Stepwise mutation of a nanobody against polyamine aminopropyltransferase

The target was polyamine aminopropyltransferase from Bacillota.

Target sequence: MIQTEEFGNMLLLDGMVMTTEKDEFVYHEMIVYVPLYTHPNPQKVLVVGGGDGGTIREVLKHPSVTNVVQVKIDEKVVEYSKQHLPNIASEYSNPRVELSVGDGFMHILNSEDEYDVILVDSTEPVGPAANLFTKGFYAGISKALKENSIFVAQTDNPWFKGDLIRDAIHDTKEIFPIARLYTCNIPTYPSGLWTFTLGAKTHDPLDVNVSRFFDLDTKNYTPELHKASFVLPKFV

Starting nanobody, numbered sequentially along the chain: QVQLVESGGGLVQPRGSLRLSCAASGFTSDILLFSWYRQAPGKEREMVSTIIIDNGYPNYSDSVKGRFTISRDNAKNTVYLHMNSLKPEDTAVYYCNAISKKDSPWGQGTQVTVSS

This is the structural model for those sequences.
Amino acid sequence: MIQTEEFGNMLLLDGMVMTTEKDEFVYHEMIVYVPLYTHPNPQKVLVVGGGDGGTIREVLKHPSVTNVVQVKIDEKVVEYSKQHLPNIASEYSNPRVELSVGDGFMHILNSEDEYDVILVDSTEPVGPAANLFTKGFYAGISKALKENSIFVAQTDNPWFKGDLIRDAIHDTKEIFPIARLYTCNIPTYPSGLWTFTLGAKTHDPLDVNVSRFFDLDTKNYTPELHKASFVLPKFV
Amino acid sequence: QVQLVESGGGLVQPRGSLRLSCAASGFTSDILLFSWYRQAPGKEREMVSTIIIDNGYPNYSDSVKGRFTISRDNAKNTVYLHMNSLKPEDTAVYYCNAISKKDSPWGQGTQVTVSS
């Protein structure tokens, strides 16, 4: 954990920036609200990873959500985030949250027709995490999702990880009838531009009903930004 | 349609070894991964191991990690579970499962019994 002048406390894993207090809301709002406001009634949400707690914090703000399951977290990251990033880790004690220390890949393969939204908030695809970026895994996600349901995975930046992103969107298109790539700008992440790969069984994120978005208490996400985030630079 | 047939179960002494086989037939080109599950008497079915077809990457539950090895022979459309250092707790019916683009078929199961 590093304290910075401009970004507050900074969480690092193996020398890589994972979260800062100043800009974390951009990532967490965009991974969560794009799929949650695409789904007409998201009640049960699975989060794979997200050990800093920001993803579950934002999921719990959606009025329809009744249960959040979080899997594949580093127990030390959770404890550290509670101590040093309390604004990010604020919802771990919420009774709607079920924390499970375990392998998110194995959890999904044990699930069938269970989740309205699955969020893969994982680290880079090296070592064991490489499983989370395969066609077989996306098929497992489809099995774990209810009908008419949605997943999103963070897919890194297009400047250095173009092959990862291309493979992820290609593989998602083979499993899901709707597959989209969207972006956000996170100053402390490599290159500042970050991507998410979305797969949906029925509801297209480009066809959302704007009237469902009023009363949003967000710092970054808006109905306009939701749609604009799917407008990609040509090189992406 | 994909069909799966397990074989290789049996009775074994503690610390012994077995190899289970799961032979796939039918539309095997649609298979994206194989998994082994097991169900002990009075318990829910639990995942043991899985292997992704494209890259051959294996995963194991904590209870078998270091003792079991999953492998594949793509030419025969067969997946193996090499079980070493067997314990009475490993006694269960072992099931093969595949995930394809369209479905998730199961085999009939094969009994493994580790004498206590």
């Amino acid at each position: 954990m590093i304290q910075t002048e401009e970004f507050g406390n900074m969480l690092l894993l193996d020398g890589m920036v994972m979260t800062t207090e100043k800009d974390e809301f951009v990532y967490h709002e965009m991974i969560v609200y794009v799929p949650l406001y695409t789904h007409p009634n998201p009640q049960k949400v699975l989060v794979v990873g997200g050990g800093d707690g920001g993803t579950i914090r934002e999921v719990l703000k959606h009025p329809s959500v009744t249960n959040v399951v979080q899997v594949k977290i580093d127990e030390k990251v959770v404890e550290y985030s509670k101590q040093h990033l309390p604004n990010i880790a604020s919802e771990y004690s919420n009774p709607r949250v079920e924390l499970s220390v375990g392998d998110g890949f194995m959890h999904i393969l044990n699930s069938e027709d269970e989740y309205d939204v699955i969020l893969v908030d994982s680290t880079e695809p090296v070592g064991p995490a490489a499983n989370l970026f395969t066609k077989g895994f996306y098929a497992g996600i489809s099995k774990a999702l209810k009908e008419n349901s949605i997943f999103v995975a963070q897919t890194d930046n297009p400047w250095f990880k173009g092959d990862l992103i291309r493979d992820a969107i290609h593989d998602t298109k083979e499993i899901f009838p709707i597959a989209r790539l969207y972006t956000c700008n996170i100053p402390t992440y490599p290159s500042g531009l970050w991507t998410f790969t979305l797969g949906a069984k029925t509801h297209d994120p480009l066809d959302v009903n704007v009237s469902r978005f009023f009363d949003l208490d967000t710092k970054n996400y808006t109905p306009e930004l939701h749609k604009a985030s799917f407008v990609l630079p040509k090189f992406v | 349609q994909v069909q799966l047939v397990e074989s290789g179960g049996g009775l074994v002494q503690p610390r012994g070894s077995l190899r289970l086989s799961c032979a796939a037939s039918g539309f095997t080109s649609d298979i994206l991964l194989f998994s082994w599950y097991r169900q002990a008497p009075g318990k829910e079915r639990e995942m043991v191991s899985t292997i992704i077809i494209d890259n051959g990457y294996p995963n194991y539950s904590d209870s078998v990690k270091g003792r079991f090895t999953i492998s594949r022979d793509n030419a025969k459309n067969t997946v193996y579970l090499h079980m070493n250092s067997l314990k009475p707790e490993d006694t269960a019916v072992y099931y093969c499962n595949a995930i394809s683009k369209k479905d998730s078929p199961w085999g009939q199961g094969t009994q493994v019994t580790v004498s206590s």

All structures, and all verdicts on whether a mutation strengthened, weakened or preserved binding, were computed rather than measured.

Step 1 was L32Q in the binder's CDR1, where Leu32 rested against target Lys135 and Gly136. The mutation was predicted to be harmful, and the starting design remained the incumbent, the best so far. Gln32 kept target Lys135 but traded Gly136 for Ala139, while binder Asn59 picked up target Met106. A nonpolar side chain probably covered the exposed helix surface at the glycine better than an amide did.

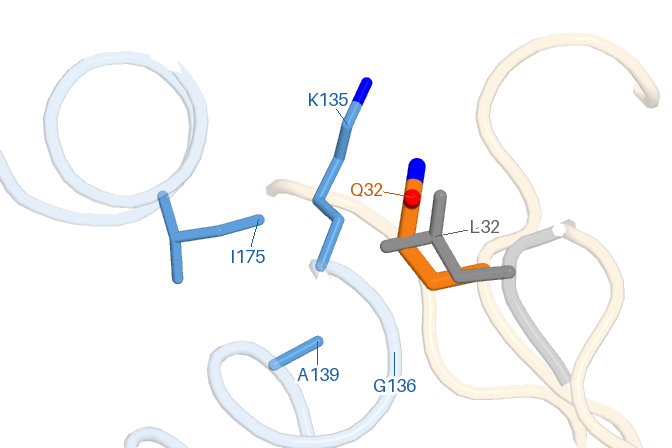
L32Q beside target Lys135, Gly136, Ala139 and Ile175, with the old side chain gray, the new one orange and target residues blue. These views use one predicted model apiece and draw its polar contacts as dashes; a bond that most other predictions lack is treated as absent in the text.

Step 2 made N59W in CDR2. Binder Asn59 lay against target Phe105 and hydrogen-bonded to target Asn131. Predicted binding stayed about the same, and the mutation was not kept. Trp59 gave up both contacts and leaned on target Met106 instead, so new hydrophobic packing may have roughly repaid the loss.

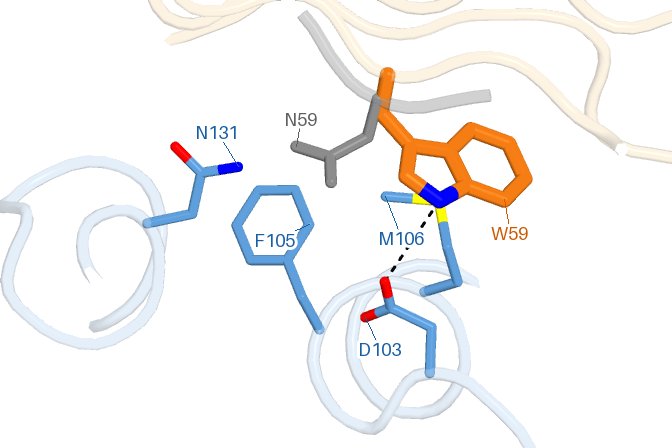
N59W with target Asp103, Phe105, Met106 and Asn131.

In step 3, L33V shortened a CDR1 side chain that touched target Leu109 and Gly136. The variant came out ahead in the prediction and became the incumbent. Val33 retained only target Gly136 in this model, and binder Asn59 gained target Met106. The contacts did not clearly explain the improvement, though a compact, beta-branched residue may have fitted this space more easily than leucine.

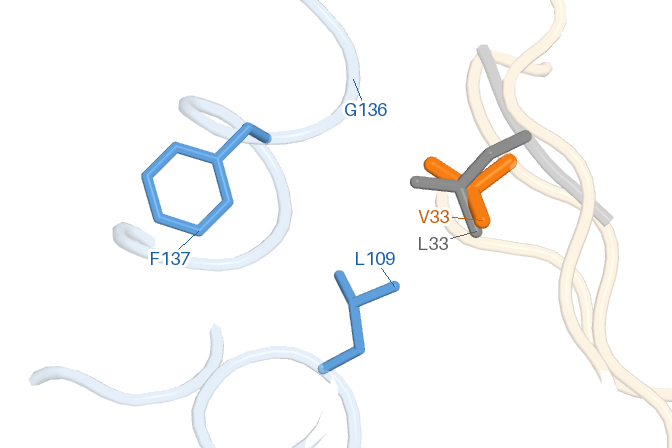
L33V with target Leu109, Gly136 and Phe137.

Step 4 tried D54L in CDR2, where the incumbent's Asp54 hydrogen-bonded to the backbone of target Lys135. This was predicted to diminish binding and was dropped. Leu54 found no lasting contact with the target. A leucine side chain cannot form hydrogen bonds, so the missing backbone link was the likely cost.

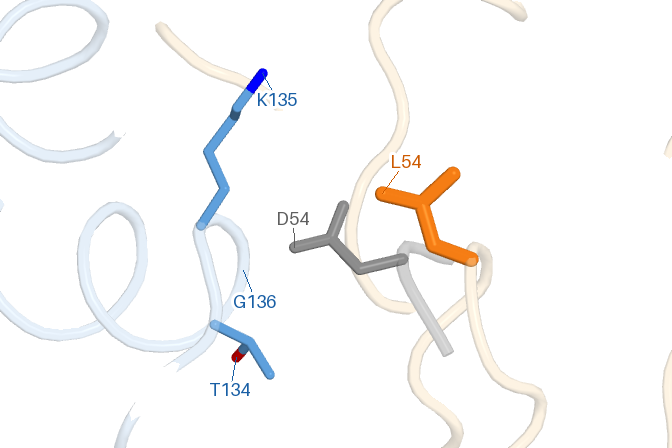
D54L with target Thr134, Lys135 and Gly136.

Step 5, I52D, put a charge into CDR2 where Ile52 sat against target Phe105, Asn131 and Thr134. The result was expected to be a stronger binder and took over as the incumbent, now carrying L33V and I52D. Asp52 no longer touched target Asn131, but stayed against Phe105 and Thr134 and added a hydrogen bond to the threonine. Elsewhere, binder Ile99 reached target Leu109 and binder Asn59 left target Phe105. The gain plausibly came from giving the threonine a polar partner while preserving much of the packing.

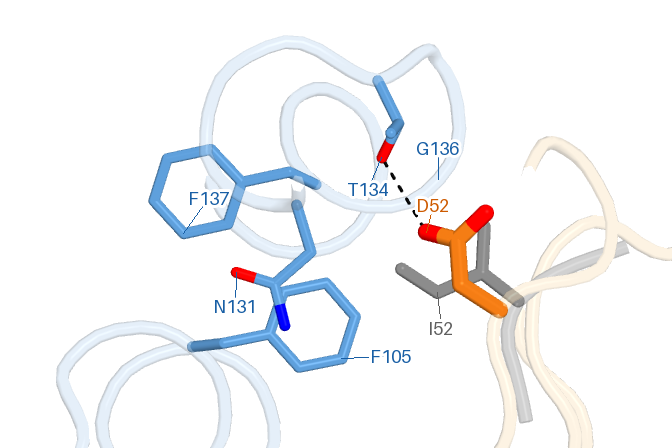
I52D with target Phe105, Asn131, Thr134, Gly136 and Phe137.

Step 6 was S100G in CDR3, at a serine that only grazed target Ala139. The mutation was predicted to be harmless but offered no advantage, so the incumbent stood. Gly100 was just as marginal a contact, suggesting that the serine side chain contributed little. The hydrogen bond from binder Asp54 to target Lys135 also disappeared, so losing that bond did not always carry a penalty.

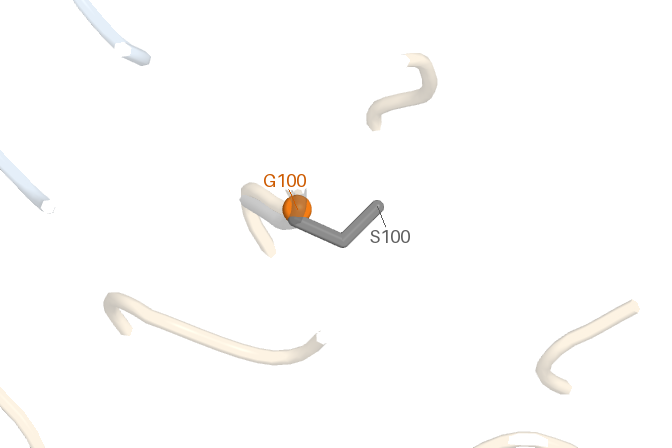
S100G, with no target residue near enough to be drawn.

Step 7 returned to CDR1 with V33I. In the incumbent as it now stood, Val33 touched target Leu109 as well as Gly136. The two designs came out level in the prediction, and valine stayed. Ile33 met the same target residues, while contact with target Phe105 passed from binder Asp52 to binder Asn59. Isoleucine is as large as leucine but branches like valine, which suggested that shape mattered more here than a small difference in size.

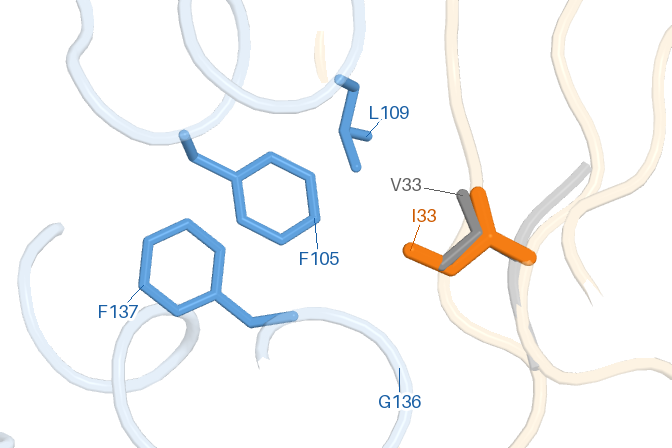
V33I with target Phe105, Leu109, Gly136 and Phe137.

In step 8, V33N placed an amide at the same position, facing target Leu109 and Gly136. By the model, this variant was far less likely to bind, and it was discarded. Asn33 merely brushed target Phe105 and Leu109. Binder Asp52 again ceded target Phe105 to binder Asn59, and binder Asp54 lost its bond to target Lys135. Burying an amide among nonpolar groups probably cost it its water without supplying replacement hydrogen bonds.

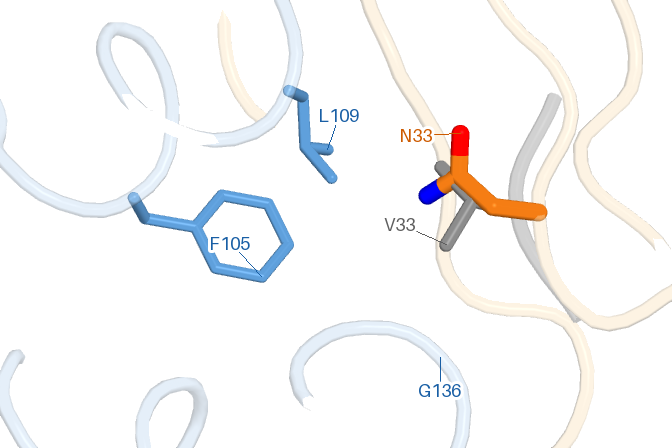
V33N with target Phe105, Leu109 and Gly136.

Step 9 applied D54L to the incumbent that now contained Asp52. Here binder Asp54 touched target Thr134 and bonded to the Lys135 backbone, while lying near the like charge of target Asp171. The variant was expected to be a weaker binder and was not retained. Leu54 again made no stable contact, and binder Asp52 slipped off target Phe105. Any relief of charge repulsion apparently failed to make up for the lost interactions.

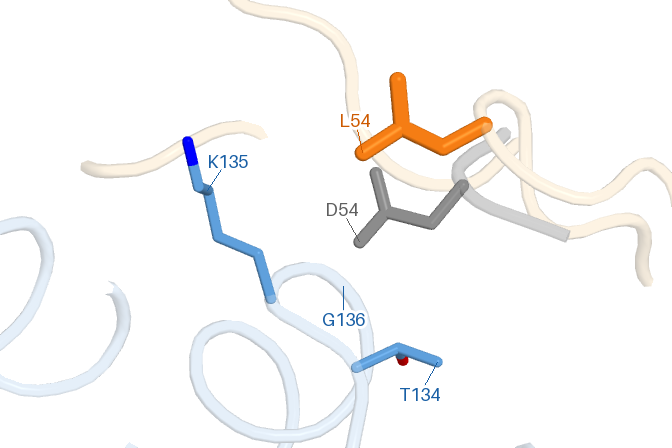
D54L alongside target Thr134, Lys135 and Gly136.

Step 10 combined N59T in CDR2 with S100V in CDR3. Binder Asn59 was resting on target Met106, and binder Ser100 skimmed target Ala139. Together they left predicted binding essentially unchanged, and neither was carried forward. Thr59 contacted target Asp103 and Met106 and hydrogen-bonded to Asn131, whereas Val100 had no consistent partner. Binder Val33 gained target Phe105, and binder Asp54 lost its backbone bond. Gains and losses may have cancelled, but the effects of the two mutations could not be separated.

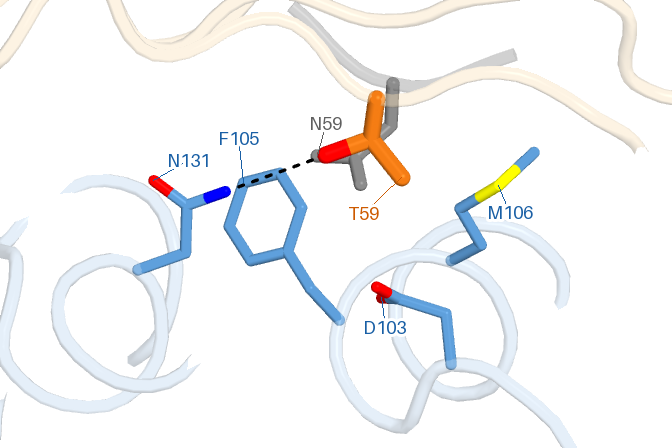
N59T with target Asp103, Phe105, Met106 and Asn131.

Step 11 was S104M, at a CDR3 serine in faint contact with target Lys143. It came out behind in the prediction, leaving the incumbent in place. Met104 settled against that lysine, but binder Ile99 lost its hold on both target Lys143 and Leu109. The longer side chain seemed to have displaced more useful packing than it supplied.

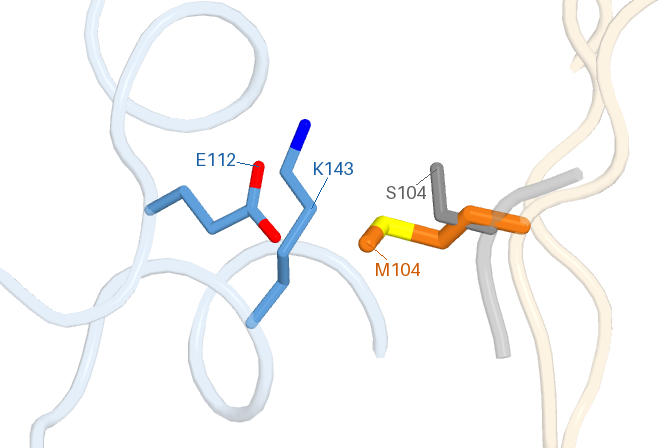
S104M with target Glu112 and Lys143.

Step 12 paired L32V and V33Y in CDR1, where Leu32 covered target Lys135 and Gly136, and Val33 met target Leu109 and Gly136. The pair was predicted to diminish binding sharply and was rejected. The nanobody could not be placed reliably on the target, so there were no new contacts to interpret. A tyrosine ring may have been too bulky for the space that held valine, although shortening residue 32 could also have contributed.

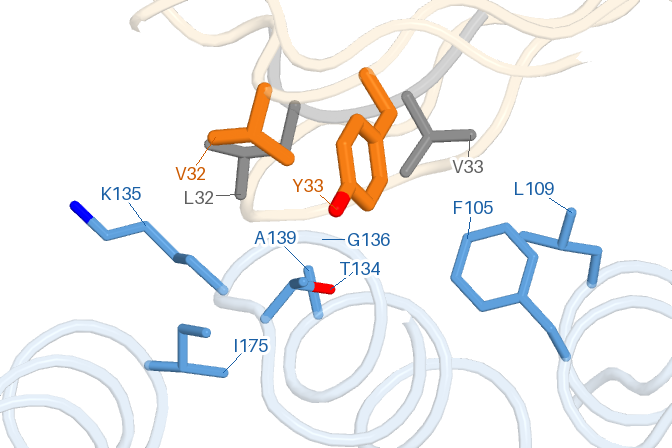
L32V and V33Y among target residues including Phe105, Leu109, Lys135 and Gly136.

Step 13 joined V33I to D54Y. Binder Val33 sat on target Leu109 and Gly136, and binder Asp54 engaged target Thr134 and the Lys135 backbone, close to Asp171. The combination was predicted to be harmful, and the incumbent was unchanged. Ile33 preserved the valine's contacts, but Tyr54 made none that persisted. Binder Asp52 lost its packing against target Phe105 and Thr134, while binder Asn59 gained Phe105. Since V33I alone had been neutral on this same incumbent, the tyrosine was the likelier cause, perhaps by unsettling this part of CDR2.

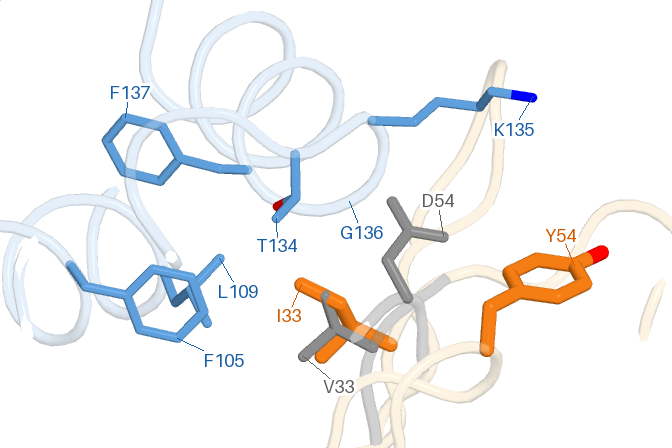
V33I and D54Y among target residues including Leu109, Thr134, Lys135 and Gly136.

Step 14 introduced D54E in CDR2 and S100L in CDR3. Binder Asp54 held target Thr134 and the Lys135 backbone near Asp171, and binder Ser100 just reached target Ala139. The pair was predicted to boost binding, and both mutations entered the incumbent. Glu54 kept the aspartate's interactions, including its proximity to the like charge, and Leu100 still only grazed target Ala139. Binder Val33 gained target Phe105, while binder Ile99 lost target Leu109. A longer acid might have reached the backbone more comfortably, but the contacts did not explain the gain, and neither mutation was tested alone.

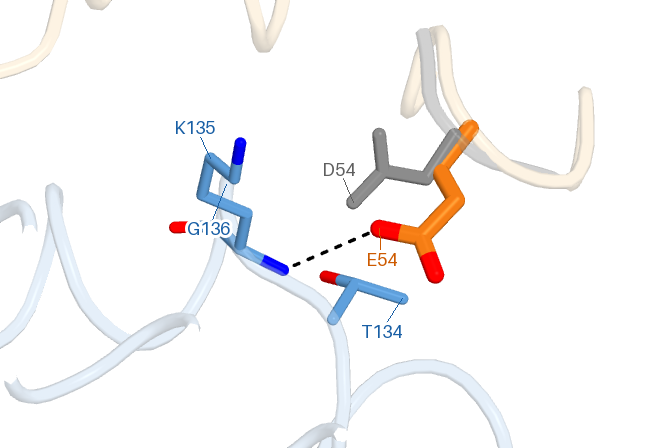
D54E with target Thr134, Lys135 and Gly136.

The best design overall carried L33V, I52D, D54E and S100L. It came out far ahead of the starting nanobody in the prediction, and its interface was modelled with confidence.

Final sequence: QVQLVESGGGLVQPRGSLRLSCAASGFTSDILVFSWYRQAPGKEREMVSTIDIENGYPNYSDSVKGRFTISRDNAKNTVYLHMNSLKPEDTAVYYCNAILKKDSPWGQGTQVTVSS

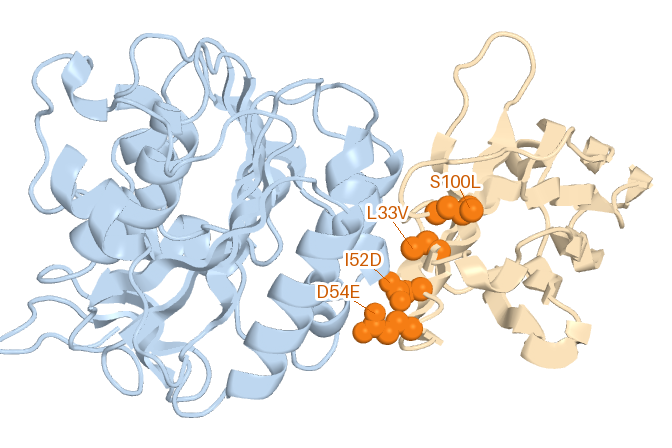
The whole final complex, with the target pale blue, the binder pale orange and side chains that differ from the start as orange spheres.

Against this target, the predictions favored compact nonpolar packing over its Phe105, Leu109 and Gly136, next to hydrogen bonds with its Thr134 and the Lys135 backbone. In the binder, that meant a beta-branched hydrophobic residue at position 33, valine or isoleucine, and leucine rather than glutamine at 32. Aspartate was preferred to isoleucine at 52, and an acid was favored at 54 despite the nearby target Asp171. Binder positions 59 and 100 appeared tolerant, although the final Asn59 hydrogen-bonded to target Asp103 and Asn131 and touched Met106.

The rest of the modelled interface came from residues that were never varied, so their preferences remained untested. In the binder framework, Tyr37 bonded to the backbone of target Leu109, Thr50 touched that leucine, and Met47 covered target Met106, Leu109 and Asn110. In CDR2, Asn55 bonded to target Asn131, and Tyr57 lay against target Pro128 and Asn131. In CDR3, Ile99 met target Ala139 and Lys143, and Lys101 formed a salt bridge with target Glu174 while touching Ile175.

The predictions disfavored a polar amide at binder position 33, tyrosine there combined with valine at 32, leucine or tyrosine in place of the acid at 54, and a methionine at 104 that appeared to compete with Ile99 for target Lys143.